The target is the secretion system C-terminal sorting domain-containing protein from the Chryseobacterium group.

Target sequence: MAVSDVNKVSFKYYPNPVKDILTLSSSEKVNSISIYNVAGQLIKSNKDANTIDMSTLSTGIYLIKTNIGSEIQTFKVIKK

Starting nanobody binder, numbered sequentially like the target: EVQLVESGGGLVQAGGSLRLSCVASGITDPGAWQAWYRQPPGNERDWVATIFDDYIVYADSVKGRFTVSRDNAKNTLYLQMNSLEPEDTATYYCWDIQKTIWGQGTLVTVSS

Modelled complex:
Amino acid sequence: MAVSDVNKVSFKYYPNPVKDILTLSSSEKVNSISIYNVAGQLIKSNKDANTIDMSTLSTGIYLIKTNIGSEIQTFKVIKK
Amino acid sequence: EVQLVESGGGLVQAGGSLRLSCVASGITDPGAWQAWYRQPPGNERDWVATIFDDYIVYADSVKGRFTVSRDNAKNTLYLQMNSLEPEDTATYYCWDIQKTIWGQGTLVTVSS
């Protein structure tokens, strides 16, 4: 079964859990990274960078929204 | 192009129940990150609950009374509200985190 969705751009993110810096790796340009808490509140964002500093955030689950190429990607990470 | 349309709001007496629906038009990701918010009259929007993947998180004020569910075949997010109190009176909105879009809202009025 092809559970195909609109998130076709291949990328990696690491580390997870993350202590300090979250890094995204993709052949497409990472245009932005936005960090949301579980309430959907925007905590932090950047532009034109494939890393984002999470060192000041509390331990927990965070939602990441990233624009890679022309696509929006979302995933969760664990902050330790 | 995605639009969110909430429905199911209305007037209900305290202790009653309502079920809200949020229908997404267009193609949506089955694991989409969606939330319910509410805006009491004269106040800011307050977070109610979030669903992402198989995970659901509730605000403390609604735990045990409200239940979120999702029917991916119908592209519909639900909020079952039980044991309603007057402080639950608000316009309820659904929100899609990935697309950063809000619905138009549906008014819930809980009378004492």
């Amino acid at each position: 079964m092809a559970v195909s969705d609109v998130n076709k751009v291949s990328f990696k993110y690491y580390p997870n859990p993350v202590k300090d810096i979250l890094t995204l790796s993709s052949s497409e340009k990472v245009n932005s990274i936005s960090i949301y808490n579980v309430a959907g509140q925007l905590i932090k964002s950047n532009k034109d960078a494939n890393t984002i500093d999470m060192s000041t955030l509390s331990t927990g689950i965070y939602l990441i929204k990233t624009n890679i190429g022309s696509e929006i990607q979302t995933f969760k990470v664990i902050k330790k | 192009e995605v639009q969110l349309v909430e429905s199911g709001g209305g007037l209900v007496q305290a202790g009653g129940s309502l079920r809200l629906s949020c229908v997404a038009s267009g193609i949506t990701d089955p694991g989409a990150w969606q939330a319910w918010y509410r805006q009491p009259p004269g106040n800011e929007r307050d977070w109610v609950a979030t669903i992402f993947d198989d995970y659901i998180v509730y605000a403390d004020s609604v735990k045990g009374r409200f239940t979120v569910s999702r029917d991916n075949a119908k592209n519909t997010l639900y909020l079952q509200m039980n044991s309603l109190e007057p402080e639950d009176t608000a316009t309820y909105y659904c929100w899609d985190i990935q697309k950063t879009i809000w619905g138009q809202g549906t008014l819930v009025t809980v009378s004492s």

Every structure and every rise or fall in binding described here is a computed prediction, unconfirmed by measurement.

Q: What do the mutations I97F and Q98K do in the binder's CDR3 loop?

A: Computed binding goes up sharply, and this candidate becomes the parent sequence. K98 gives up glutamine's backbone hydrogen bond to target K65, but its long side chain lies against target I72 as well as T74. F97, like the isoleucine before it, only grazes the target in this model. Neither mutation can be credited alone.

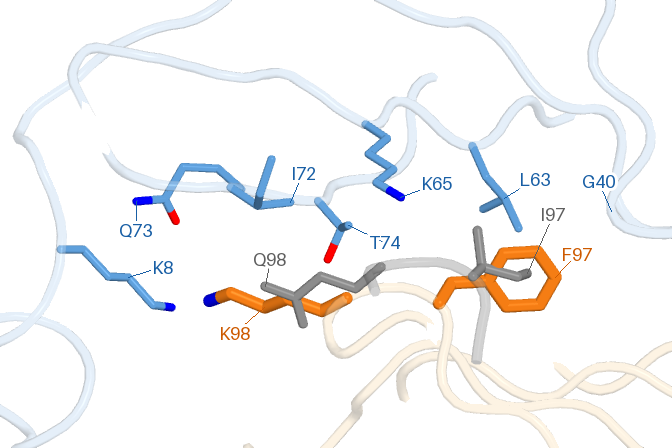
I97F and Q98K near target L63, K65, I72 and T74, with old side chains gray, new ones orange and target residues blue. These views use one predicted model apiece and draw its polar contacts as dashes; the text goes by what most predictions agree on, which may be fewer bonds.

Q: How does a candidate with W33I in CDR1 and F52V in CDR2 fare?

A: It outperforms the parent sequence in silico, and both mutations are kept. I33 retains target L63 and exchanges Y36 and T74 for F75, while V52 retains target K76 but loses L63. Binder F97 gains contact with target I64, so trimming two aromatic rings may let CDR3 settle closer.

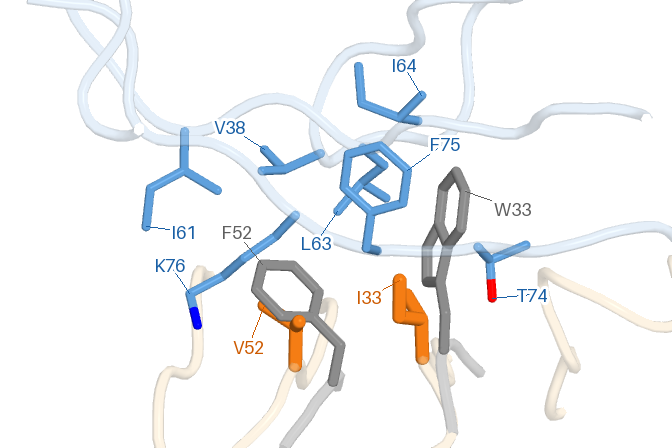
W33I and F52V beside target L63, I64, F75 and K76.

Q: What follows from K98M and T100Q in CDR3?

A: The predicted effect is strongly negative, so the parent sequence stays. M98 gains a backbone hydrogen bond to target T74 and contact with F75, but leaves I72. Q100 rests against target T74 in place of threonine's hydrogen bond to K65. Binder Y55 also loses target I61, suggesting a shift that reaches beyond CDR3.

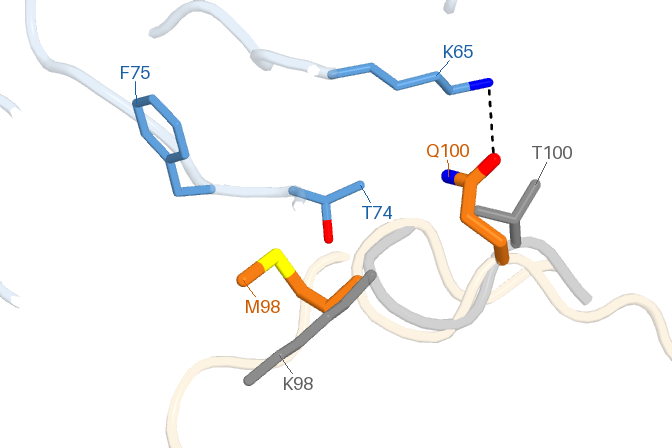
K98M and T100Q near target K65, T74 and F75, with the old binder laid onto the new pose.

Q: What about T50W in CDR2 with F97L in CDR3?

A: This candidate scores far below the parent sequence in silico and is dropped. By now F97 sits against target Y36, L63, I64, K65 and T74. Leucine keeps the backbone hydrogen bond to K65 but covers only Y36 and T74. W50 still hydrogen-bonds to the backbone of target V38 and adds nonpolar contact with V38 and L63, while binder D53 loses its salt bridge to target K76. Either mutation could be responsible.

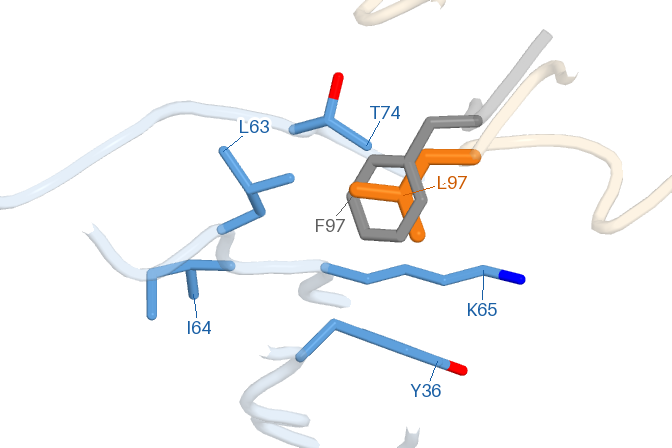
F97L among target Y36, L63, I64, K65 and T74.

Q: What does T100N do on its own in CDR3?

A: It is predicted to stabilize the complex and is carried forward. Threonine's hydrogen bond to target K65 gives way to a glancing contact, while binder W95 comes to rest on target G40. The local contacts do not explain the gain, though a better-seated CDR3 might.

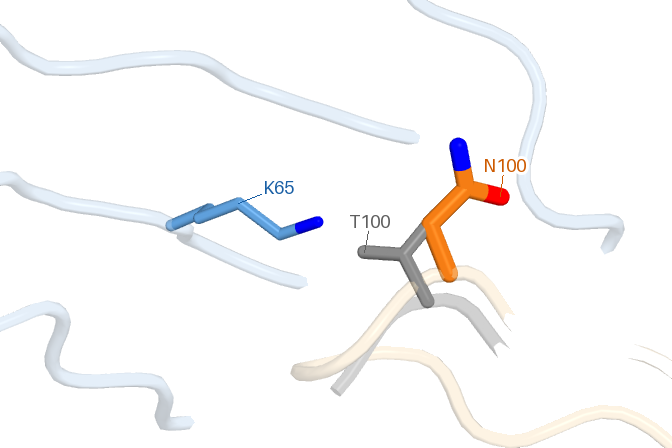
T100N beside target K65.

Q: How do T50E in CDR2 and F97H and K98R in CDR3 fare together?

A: Computed binding goes down steeply, and none is kept. The binder can no longer be placed reliably, so its new contacts are unknown. Plausibly, a charge is unwelcome beside target V38, or polar histidine suits the patch around target L63 poorly. Arginine could also disturb the fit at target I72 and T74.

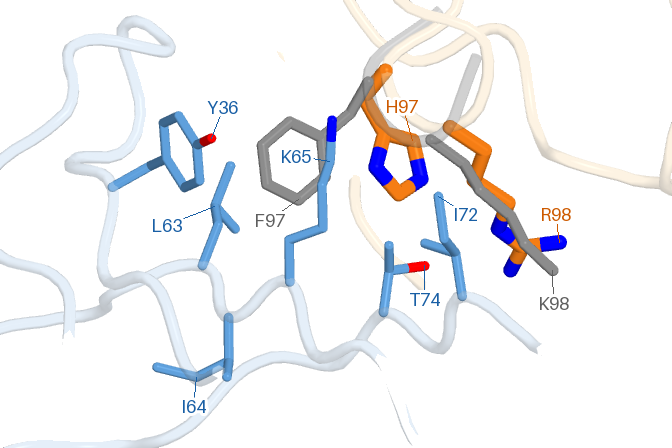
F97H and K98R laid onto the earlier pose, near target Y36, L63, I72 and T74.

Q: What happens with T50I and D53H in CDR2, plus F97L in CDR3?

A: The candidate underperforms heavily in silico and is set aside. With no dependable model of the complex, reasons are inferred. Isoleucine lacks threonine's hydroxyl for bonding to the backbone of target V38, histidine lacks the negative charge that pairs with target K76, and leucine offers less surface than phenylalanine.

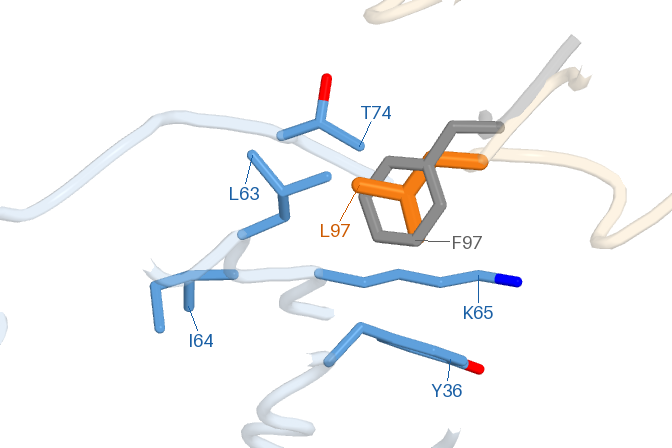
F97L with target Y36, L63, I64, K65 and T74.

Q: And D53Y and Y55S in CDR2, combined with F97L?

A: These are predicted to destabilize the complex greatly and are not adopted. Y53 only brushes target T74, F75 and K76, where aspartate forms a salt bridge with K76. S55 hydrogen-bonds to that lysine but gives up tyrosine's contact with target I61. L97 loses packing against target I64 and K65. A new backbone hydrogen bond from binder K98 to target K65 apparently cannot compensate.

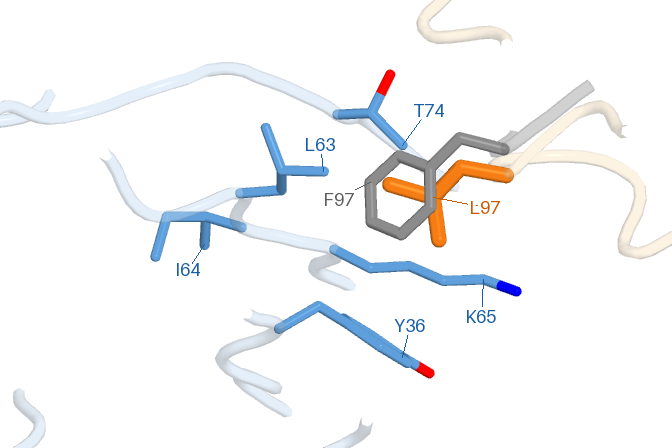
F97L facing target Y36, L63, I64, K65 and T74.

Q: What is the effect of V57M in CDR2 with F97Y in CDR3?

A: The predicted effect is strongly negative, leaving the parent sequence unchanged. No trustworthy bound arrangement emerges. Tyrosine's hydroxyl may be hard to accommodate near target Y36 and L63, or methionine may fit poorly where valine meets target V38.

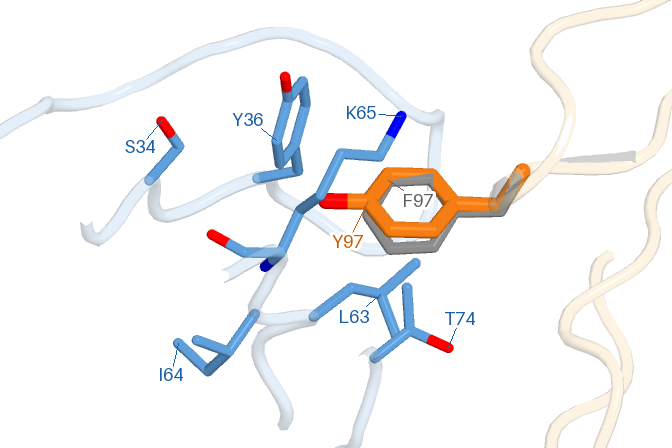
F97Y laid onto the earlier pose, near target S34, Y36, L63 and K65.

Q: How does I33M in CDR1 fare alongside T50Y in CDR2?

A: The pair scores far below the parent sequence in silico and is discarded. Its position on the target is uncertain. In the parent sequence, I33 meets target L63 and F75, and T50 bonds to the backbone of target V38. Longer side chains may crowd these spots.

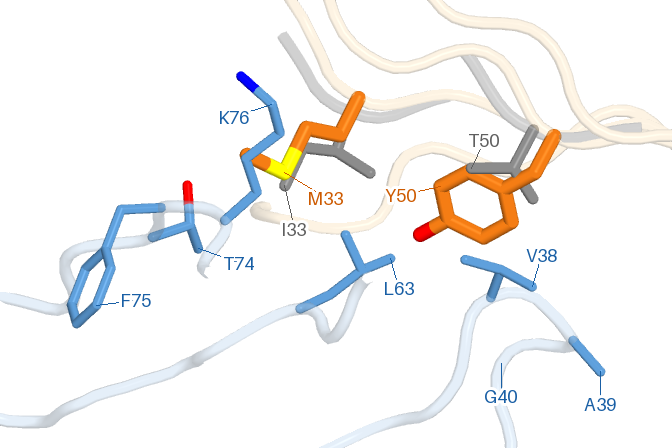
I33M and T50Y near target V38, A39, L63 and F75.

Q: What comes of D29E in CDR1, V57F in CDR2 and K99R in CDR3?

A: Computed binding goes up, and all three join the parent sequence. F57 keeps valine's contact with target V38 and extends to I61, while binder D53 adds packing against target K76. Positions 29 and 99 make no lasting target contact before or after. Wider hydrophobic coverage by F57 is the likeliest reason, though it is not tested alone.

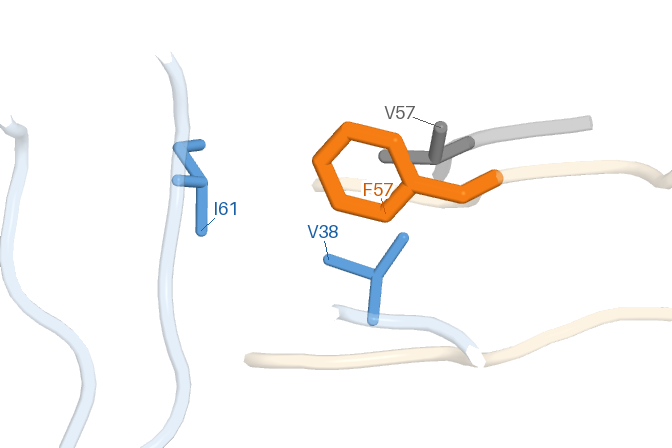
V57F beside target V38 and I61.

Q: What does F97W do by itself in CDR3?

A: It is predicted to destabilize the complex severely, so phenylalanine stays. Tryptophan touches the same target residues and keeps the backbone hydrogen bond to target K65. Elsewhere, binder K98 loses target I72 and binder T50 gains packing against target V38. These contacts hardly explain so large a drop, but the bigger ring may strain the fit.

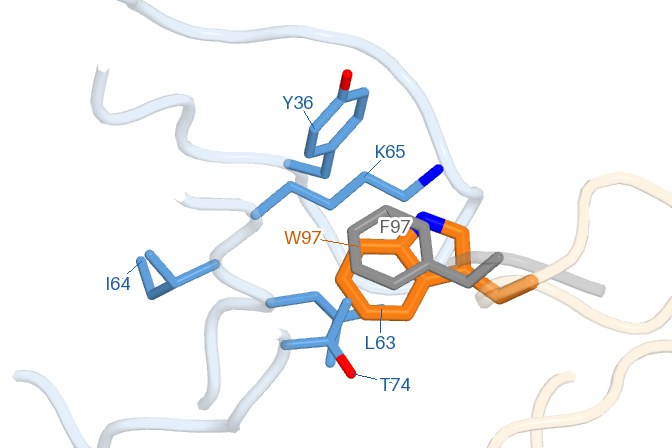
F97W among target Y36, L63, I64, K65 and T74.

Q: What about T28S in CDR1?

A: Computed binding is essentially unchanged, and T28 remains. Neither residue steadily engages the target, so removing a methyl group here probably matters little.

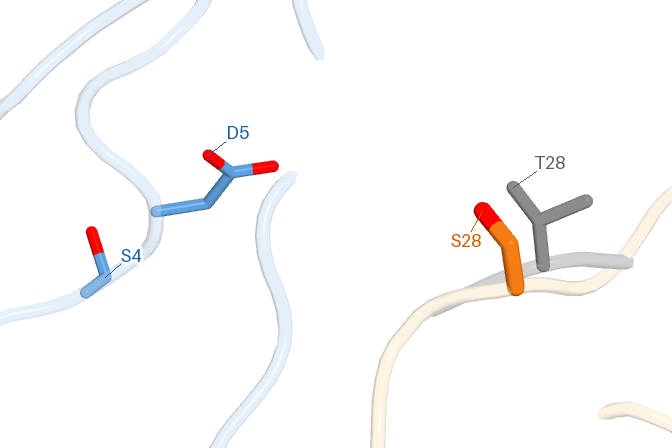
T28S with target S4 and D5.

Q: How does the complex respond to T50M and Y55E in CDR2?

A: Computed binding goes down a long way, and both are dropped. M50 trades the hydrogen bond to the backbone of target V38 for nonpolar contact with V38 and L63. E55 leaves target I61 and forms a salt bridge with target K76, but binder D53 loses its own, and binder V52 loses target L63. The new charge pair seems merely to displace the old one.

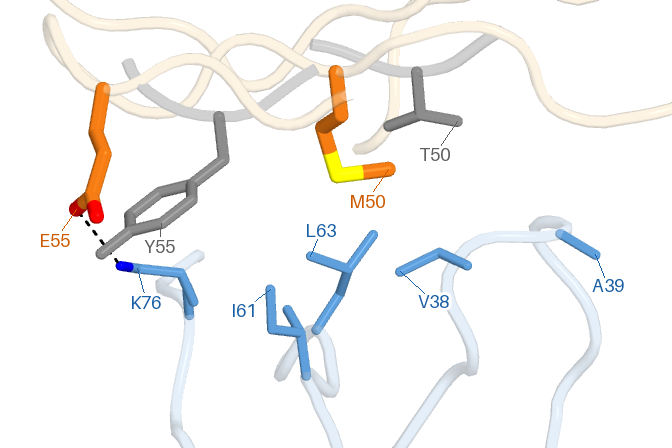
T50M and Y55E near target V38, I61, L63 and K76.

Q: What do I33F, T50V and F97V do, one in each CDR?

A: This candidate underperforms by a wide margin in silico and is not retained. Its contacts cannot be modelled with confidence. Valine lacks threonine's hydroxyl at position 50 and much of phenylalanine's reach at 97, while a ring at 33 may crowd target L63.

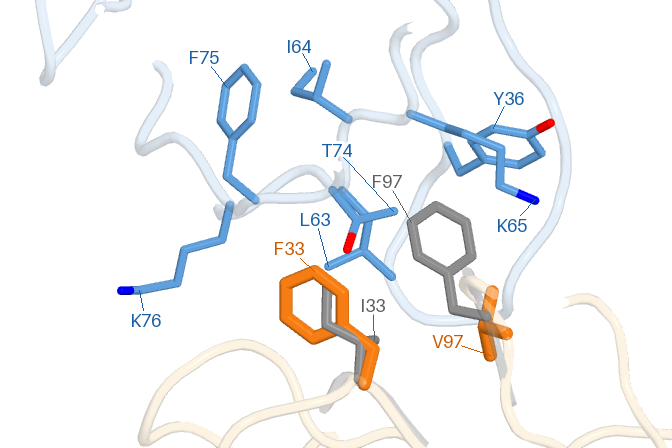
F97V and I33F laid onto the earlier pose, near target Y36, L63, T74 and F75.

Q: What results from V52G, Y55F and F57L in CDR2?

A: The predicted effect is negative, and the parent sequence stands. Without a side chain, G52 loses target L63 and K76. F55 keeps target K76 but moves from I61 to L63, while L57 retains target V38 and I61. Binder D53 loses its salt bridge to target K76. These losses seem to outweigh gains elsewhere, including a hydrogen bond from binder W47 to the backbone of target V38.

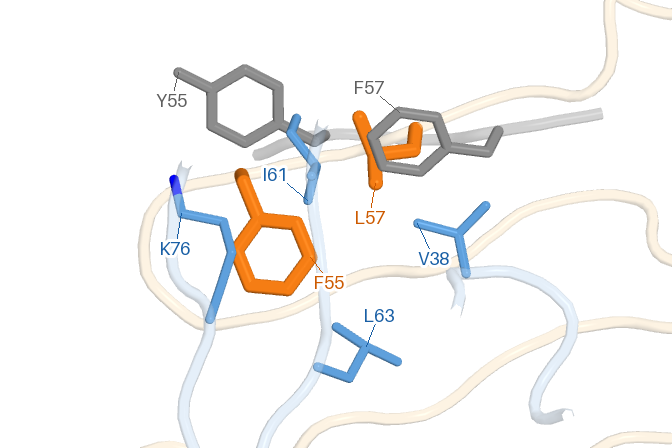
Y55F and F57L beside target V38, I61, L63 and K76.

Q: How do G26F in CDR1, F57L in CDR2 and F97L in CDR3 fare?

A: They score far below the parent sequence in silico and are left behind. Position 26 has no stable target contact either way. L57 loses target V38, L97 loses packing against target I64 and K65, and binder Y55 slips off target I61. Despite added contacts from binder I33 and Y37, the leucines probably cover this surface less well than the rings.

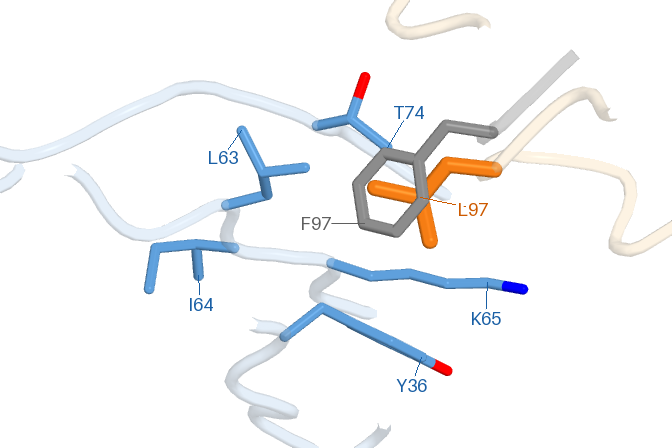
F97L near target Y36, L63, I64, K65 and T74.

Q: What does G31L do in CDR1?

A: The predicted effect is about neutral, and G31 stays. Neither glycine nor leucine makes sustained target contact, so the added hydrophobic surface presumably finds no partner.

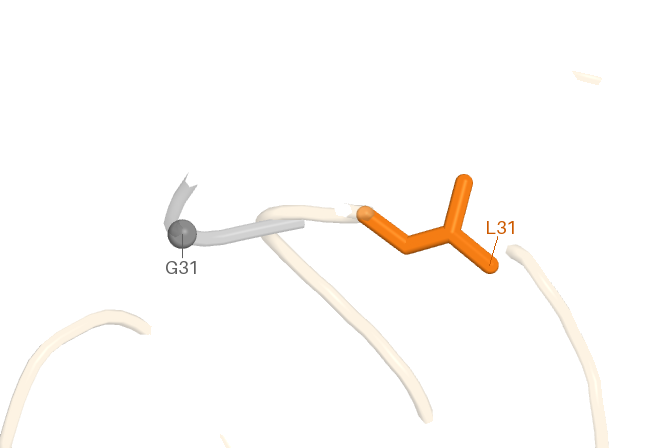
G31L, with the old binder laid onto the new pose and no target residue near enough to draw.

The best design overall is the candidate that introduces D29E, V57F and K99R, on top of W33I, F52V, I97F, Q98K and T100N. It far outperforms the starting nanobody in silico, and its interface is predicted with confidence.

Final sequence: EVQLVESGGGLVQAGGSLRLSCVASGITEPGAIQAWYRQPPGNERDWVATIVDDYIFYADSVKGRFTVSRDNAKNTLYLQMNSLEPEDTATYYCWDFKRNIWGQGTLVTVSS

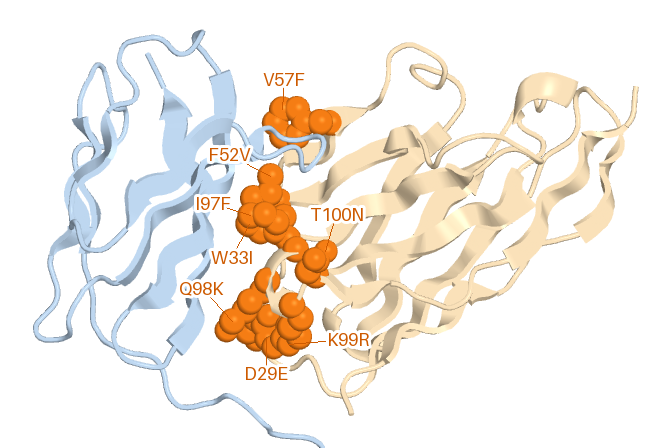
The whole final complex, with the target pale blue, the binder pale orange and side chains that differ from the start as orange spheres.

The predictions favor a binder that covers the target's strands with closely sized, mostly hydrophobic side chains. Binder F97 spans target Y36, L63, I64, K65 and T74 and makes a backbone hydrogen bond to K65, while the long binder K98 lies along target I72 and T74. Compact I33 and V52 suit target L63, and aromatic Y55 and F57 share target I61. Polar anchors complete the site: acidic binder D53 pairs with target K76, and binder T50 and framework Y37 hydrogen-bond to the backbone of the target loop at V38 and A39. Binder W47 and W95 rest against the same loop.

The predictions argue against replacing binder F97, T50 or D53, or giving up the tyrosine at 55. Every candidate that does so underperforms in silico, although only F97W is tested in isolation. Mutations at binder positions 28 and 31 bring no predicted gain. The favored pattern is a phenylalanine at 97, a small hydroxyl-bearing side chain at 50 and an acid at 53, with hydrophobic coverage extended only where it leaves these in place.